Student: The target is a bacterial HicA family toxin from a type II toxin-antitoxin system, with this sequence: MTGMPVITSKIMIEFLSSLGFKQKRHKGSHKFFRHPDGRTTTVPDHKGEDLGRGITNKILKDAEVTINDFINWR

The starting binder is this nanobody: QLQLVESGGGLVQAGGSMRLSCAASGFSGHILYGWHRQAPGKQRELVAKILGDYTNYDDSVKGRFTISRDNTKNTVYLQMNSLKVEDTAVYYCAAIPLGLPDGKTYWGQGTQVTVSS

In silico complex, binder last:
């Protein structure tokens, strides 16, 4: 078993919200998020699809959290 | 030094209510707080967790227990209503500082909750 769960854009957005990120704009299938402390990230929102491992890792890095933080949170 | 100290446990009759407190010191940043419990002979289990406005509960306590934080973010509470004998356990406060490579969980010493019929 890998250490990377399957993550949808919906649950990633819930996690970002719990960290204090706010959606600031929506351009096509991409949602832009900003935290009051200046951190930002973009979440692709392709209706019903799982996030790829690469984009999942980038979002977590942008949010300055780890995959284990997500696992503990869910 | 990072420390969690639980209080508020004790003896209560079934159907009663009790509020647990967890004083957190030395923690900064985004902290995932939780309450866990361990009954004799059983494994420690998650009861509730909180991060920002997000809360999540074990199915066995939904509608009866409420996790919350005060305005300072240094104290975490567990309001327990409609208590059952099955809720008897040692209750532990847990904290996970987010963004750290090791993902370490910090634990309090626990507070005993005993629900009598």
């Amino acid at each position: 078993m890998t250490g990377m769960p399957v993550i949808t854009s919906k649950i990633m957005i819930e996690f970002l919200s719990s960290l204090g990120f706010k959606q600031k704009r929506h351009k096509g299938s991409h949602k832009f998020f900003r935290h009051p402390d200046g951190r930002t990230t973009t979440v692709p929102d392709h209706k019903g699809e799982d996030l790829g491992r690469g984009i999942t890792n980038k979002i977590l890095k942008d949010a300055e959290v780890t995959i284990n933080d997500f696992i503990n949170w869910r | 030094q990072l420390q969690l100290v639980e209080s508020g446990g004790g003896l209560v009759q079934a159907g009663g209510s009790m509020r647990l407190s967890c004083a957190a010191s030395g923690f900064s940043g985004h902290i995932l707080y939780g309450w866990h419990r361990q009954a004799p002979g059983k494994q420690r289990e998650l009861v509730a967790k909180i991060l920002g406005d997000y809360t999540n509960y074990d199915d066995s306590v939904k509608g009866r227990f409420t996790i919350s934080r005060d305005n300072t973010k240094n104290t975490v509470y567990l309001q327990m209503n409609s208590l059952k004998v099955e809720d008897t356990a040692v209750y532990y406060c847990a904290a996970i500082p987010l963004g750290l490579p090791d993902g370490k969980t910090y634990w309090g010493q626990g507070t005993q909750v005993t629900v009598s019929s």

With residues numbered sequentially along each chain, how does it sit on the target?

Tutor: All the structures and binding effects here are computational predictions, with no experimental measurements behind them. In the binder's CDR1, H30 hydrogen-bonds to target R39, and L32 rests against target N72 and W73. In CDR2, L51 and Y54 lie against target S18 and W73, both helical residues. Binder K49 also touches W73 and hydrogen-bonds to the target backbone at N72, W73 and R74. In CDR3, I96 meets target N72, L98 leans on target D69, and the backbone of G99 hydrogen-bonds to that same aspartate.

Student: The first round makes the edit N56K in CDR2. What happens?

Tutor: Computed binding goes up. N56 has no stable contact, while the longer lysine just reaches target R74, and binder K49 stops resting against W73. These small shifts do not explain the gain. This variant becomes the parent, the best design so far, on which the next edit is made.

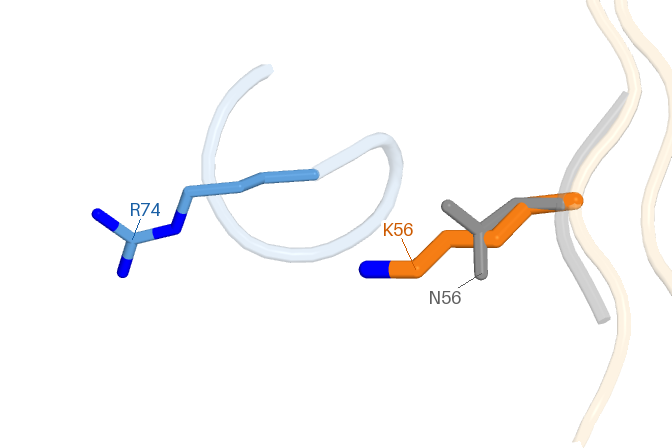
N56K near target R74, with the old side chain gray, the new one orange and the target's residues blue. Dashes in these pictures mark polar contacts in a single prediction; only those that persist from model to model count as bonds in the text.

Student: What about I96Y in CDR3?

Tutor: It is predicted to be helpful and is carried forward. Isoleucine only touches target N72. Tyrosine keeps that contact, lies against target D69, and hydrogen-bonds to its side chain and backbone. Those bonds probably outweigh the one lost between binder H30 and target R39.

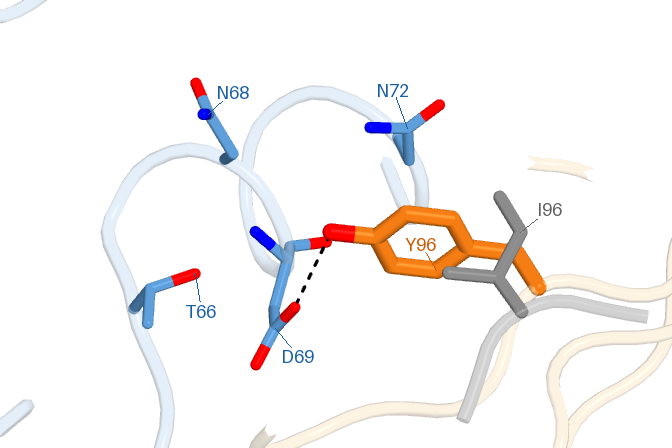
I96Y with target T66, N68, D69 and N72.

Student: How does L32H in CDR1 fare?

Tutor: Computed binding goes down sharply, so the parent stays. Leucine sits against target N72 and W73, whereas the histidine variant cannot be placed reliably. A polar, rigid ring may be a poor substitute for a greasy side chain beside tryptophan.

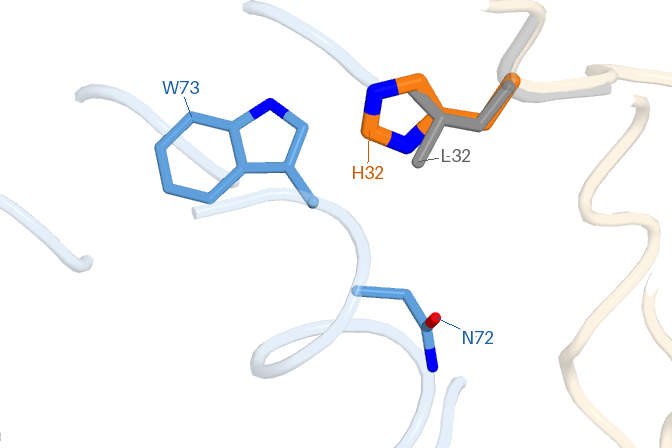
L32H laid onto the parent's pose, with target N72 and W73.

Student: And L32G, at the same position?

Tutor: This is predicted to be very harmful too, and L32 remains. No trustworthy arrangement emerges. Glycine removes the side chain that meets target N72 and W73 and may loosen the loop, which suggests that this space needs filling.

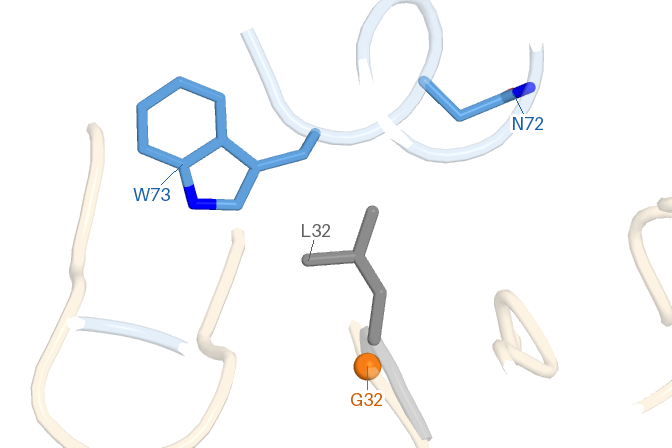
L32G overlaid on the parent's pose, beside target N72 and W73.

Student: What does Y54M do in CDR2?

Tutor: Computed binding goes down, and the edit is dropped. In the parent, Y54 spans target E14, S18 and W73, but methionine keeps only S18. Binder K56 picks up contact with W73, apparently too little to replace a broad, flat ring.

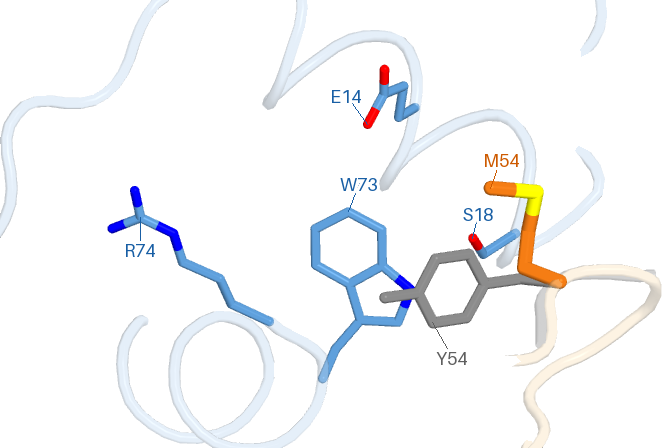
Y54M with target E14, S18, W73 and R74.

Student: Next is G99K in CDR3. How does it compare?

Tutor: It is predicted to be harmful, so glycine stays. The backbone bond to target D69 survives, and lysine adds contact with target V65, but its positive charge comes close to target R39. Although binder Y54 gains a hydrogen bond to E14, L32 and K49 lose their hold on target N72, and L51 leaves W73. Repulsion and the disturbed fit may both contribute.

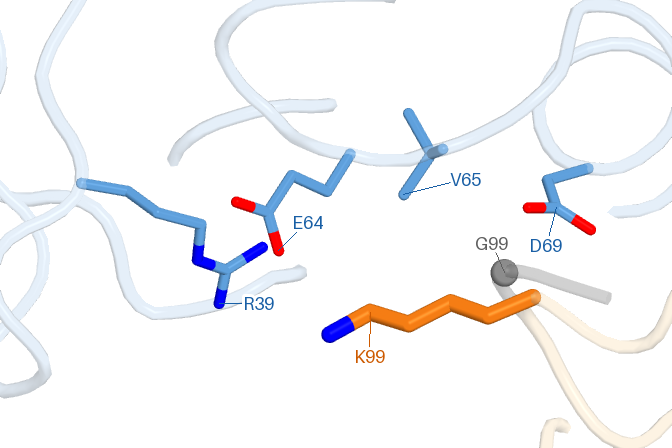
G99K with target R39, E64, V65 and D69.

Student: Back in CDR2, what comes of Y54L?

Tutor: Computed binding goes down, leaving the parent in place. Leucine still touches target E14, S18 and W73. The binder even gains contacts, from L51 to F15 and K56 to W73, plus a hydrogen bond from Y96 to N72. The contacts do not explain the drop, though together with methionine it hints at a preference for an aromatic ring.

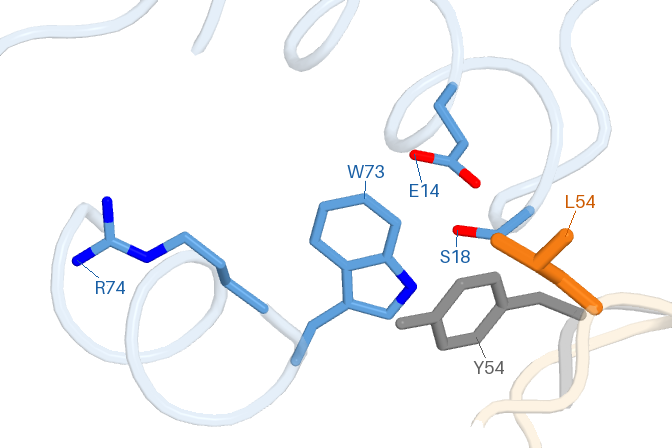
Y54L with target E14, S18, W73 and R74.

Student: What is the result of L98N in CDR3?

Tutor: The edit is predicted to be strongly harmful and is discarded. L98 lies against target D69, while the asparagine variant has no dependable placement. A polar amide presumably cannot replace the nonpolar surface that leucine buries here.

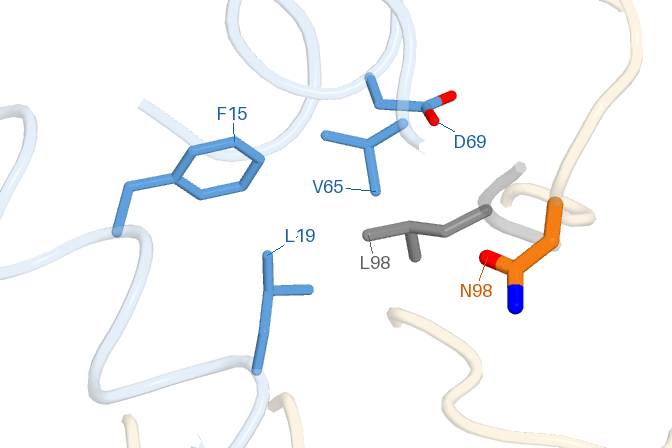
L98N laid onto the parent's pose, with target F15, L19, V65 and D69.

Student: How about G52L in CDR2?

Tutor: It is predicted to be harmless but no improvement, so it is not kept. Glycine only grazes target S18, whereas leucine settles against S18 and L19. Extra contact does not automatically make a better design.

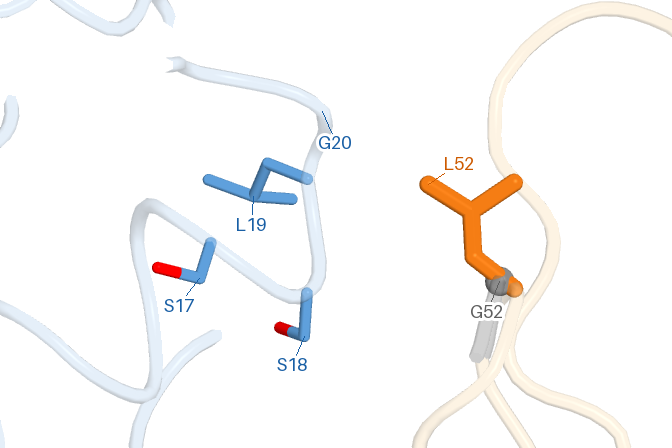
G52L with target S17, S18, L19 and G20.

Student: What follows from H30N in CDR1?

Tutor: Computed binding goes up, and N30 joins K56 and Y96 in the parent. Before the edit, H30 rests on target L19; the smaller asparagine only brushes L19 and R39. The contacts offer no clear reason for the gain, though the bulkier ring may fit awkwardly.

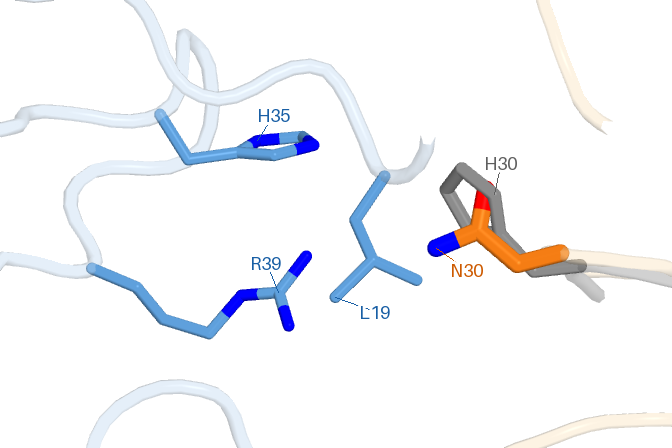
H30N with target L19, H35 and R39.

Student: On that parent, what does L100S in CDR3 do?

Tutor: Computed binding holds about level, and the parent keeps leucine. L100 merely skims target T66, and serine makes no lasting contact, so this side chain seems to contribute little.

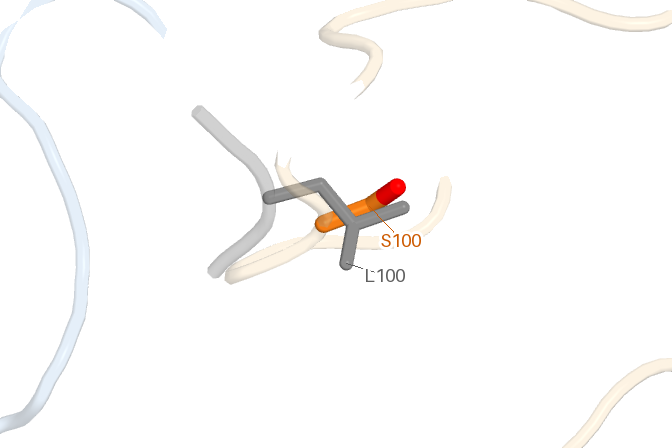
L100S, with no target residue close enough to draw.

Student: And L32D in CDR1?

Tutor: It is predicted to be severely harmful and is rejected. Leucine's contacts with target N72 and W73 give way to a complex that cannot be modelled with confidence. Burying a charge is costly, and the histidine, glycine and aspartate results all point to a need for nonpolar bulk.

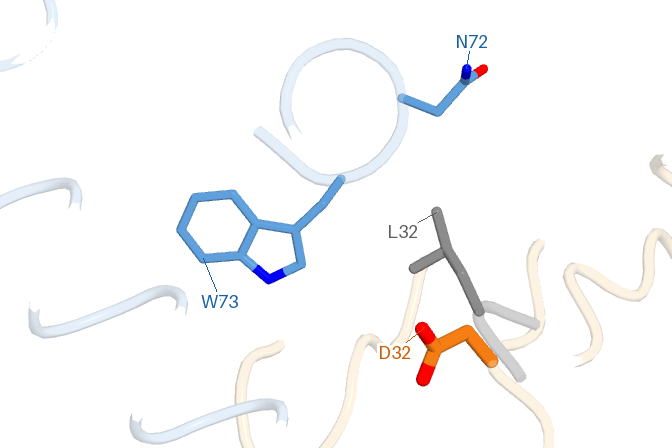
L32D overlaid on the parent's pose, with target N72 and W73.

Student: How does the round with Y96R in CDR3 turn out?

Tutor: Computed binding is about unchanged, so Y96 stays. Arginine replaces tyrosine's hydrogen bond to target D69 with a salt bridge and lies along target N68 and N72. Elsewhere, binder K49 regains its contact with W73, while L98 loses one it has in the parent with target F15. It looks like an even trade.

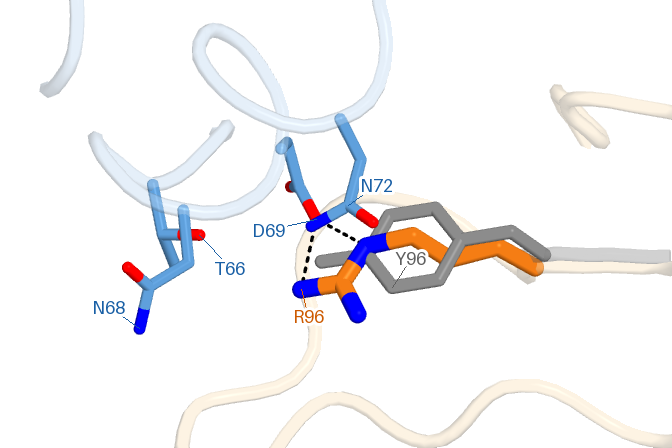
Y96R with target T66, N68, D69 and N72.

Student: What about Y33F in CDR1?

Tutor: That edit is predicted to be harmless, without a gain, and is not adopted. Neither ring makes steady contact with the target, which probably explains why removing the hydroxyl matters so little.

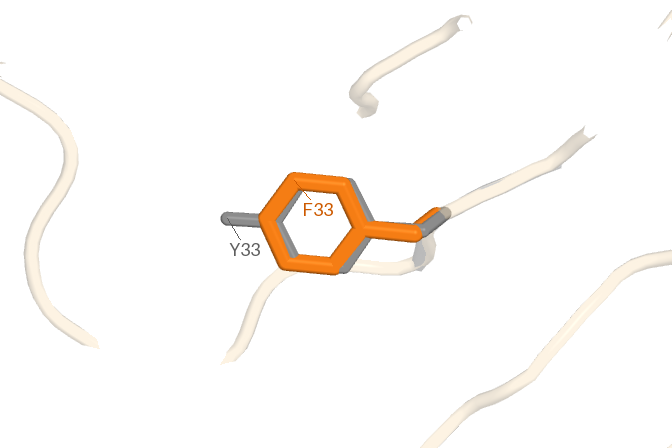
Y33F, with no target residue near enough to show.

Student: And the same substitution in CDR2, Y54F?

Tutor: Computed binding stays much the same, as does the parent's choice of tyrosine. Phenylalanine keeps target S18 and W73, but gives up E14 and the hydrogen bond that Y54 now makes to the backbone of W73. Since methionine and leucine both do worse, the ring seems to matter more than its hydroxyl.

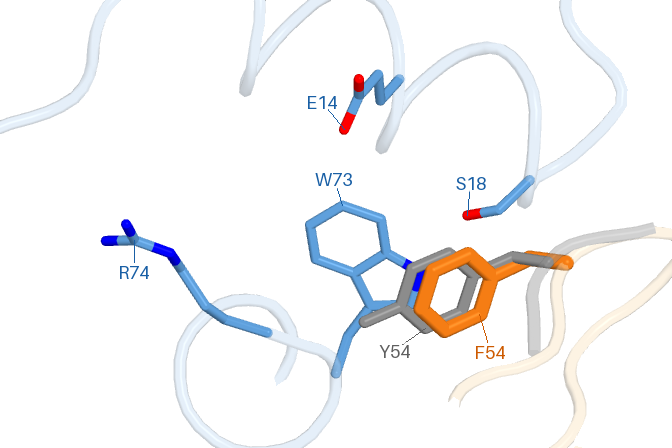
Y54F with target E14, S18, W73 and R74.

Student: What happens with Y96W in CDR3?

Tutor: It is predicted to be harmless, though it does not displace the parent. Like tyrosine, tryptophan hydrogen-bonds to target D69 and touches N72. It lies against N68 instead of D69, and binder L98 loses target F15. Several large hydrogen-bond donors appear to serve about equally here.

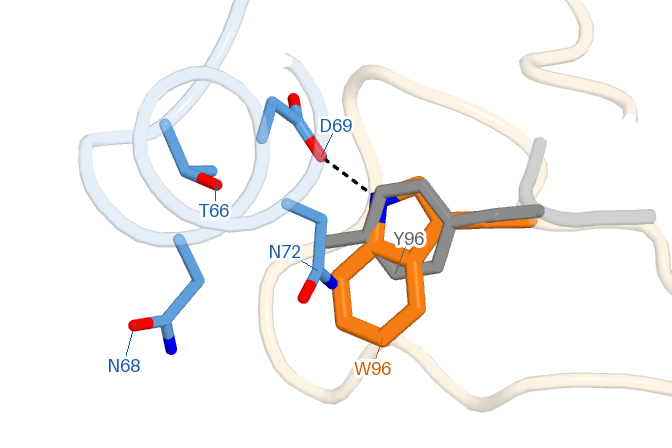
Y96W with target T66, N68, D69 and N72.

Student: And Y96D?

Tutor: Computed binding goes down steeply, so tyrosine is retained. There is no reliable structure to inspect. Aspartate is short and negative, so it probably loses tyrosine's contacts with target D69 and N72 and repels D69 as well.

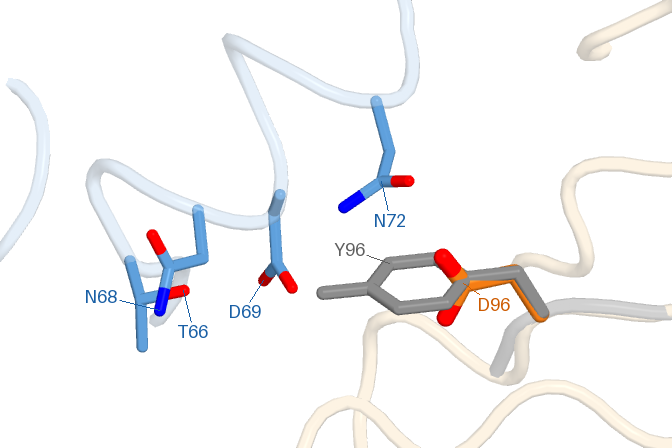
Y96D laid onto the parent's pose, with target T66, N68, D69 and N72.

Student: What does G52I do in CDR2?

Tutor: Computed binding hardly moves, and glycine stays. Isoleucine exchanges a faint touch on target S18 for contact with L19, while binder L98 loses F15. As with leucine, there seems to be room for bulk but no net reward.

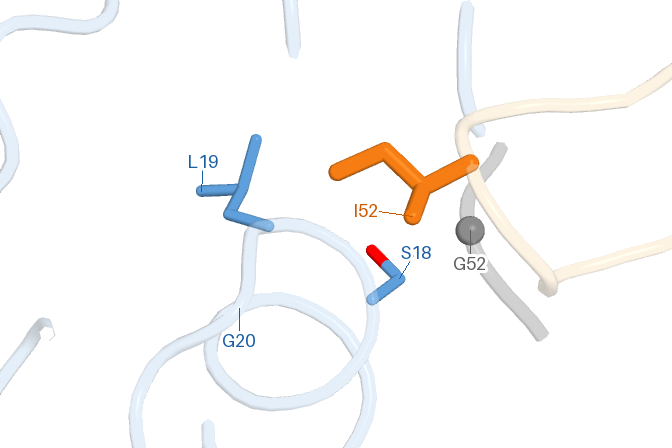
G52I with target S18, L19 and G20.

Student: Which design is best overall?

Tutor: The one carrying H30N, N56K and I96Y: QLQLVESGGGLVQAGGSMRLSCAASGFSGNILYGWHRQAPGKQRELVAKILGDYTKYDDSVKGRFTISRDNTKNTVYLQMNSLKVEDTAVYYCAAYPLGLPDGKTYWGQGTQVTVSS

Its computed binding is far better than the starting design's, although the predicted interface is only moderately certain.

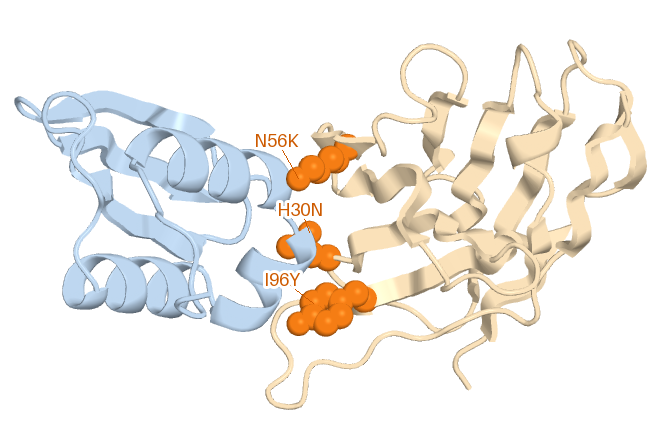
The whole final complex, with the target pale blue, the binder pale orange and the side chains that differ from the start as orange spheres.

Student: So what does this target want from a binder?

Tutor: The predictions favor nonpolar cover around target W73: leucine at binder position 32, an aromatic ring at 54, and L51 alongside. At target D69 and N72, they favor a large hydrogen-bond donor at binder position 96, whether tyrosine, tryptophan or arginine. Nearby, binder L98 covers target F15, V65 and D69, and G99 bonds to D69 through its backbone.

Binder K49 and K56 hydrogen-bond to the backbone at the target's end, with K56 engaging R74 in the final design. The roles of K49 and L51 rest on contacts alone, since neither is edited. Asparagine is preferred to histidine at binder position 30, while 33, 52 and 100 tolerate the edits tried.

The predictions argue against polar residues or glycine at 32, asparagine at 98, a negative charge at 96, lysine at 99 near target R39, and losing the ring at 54.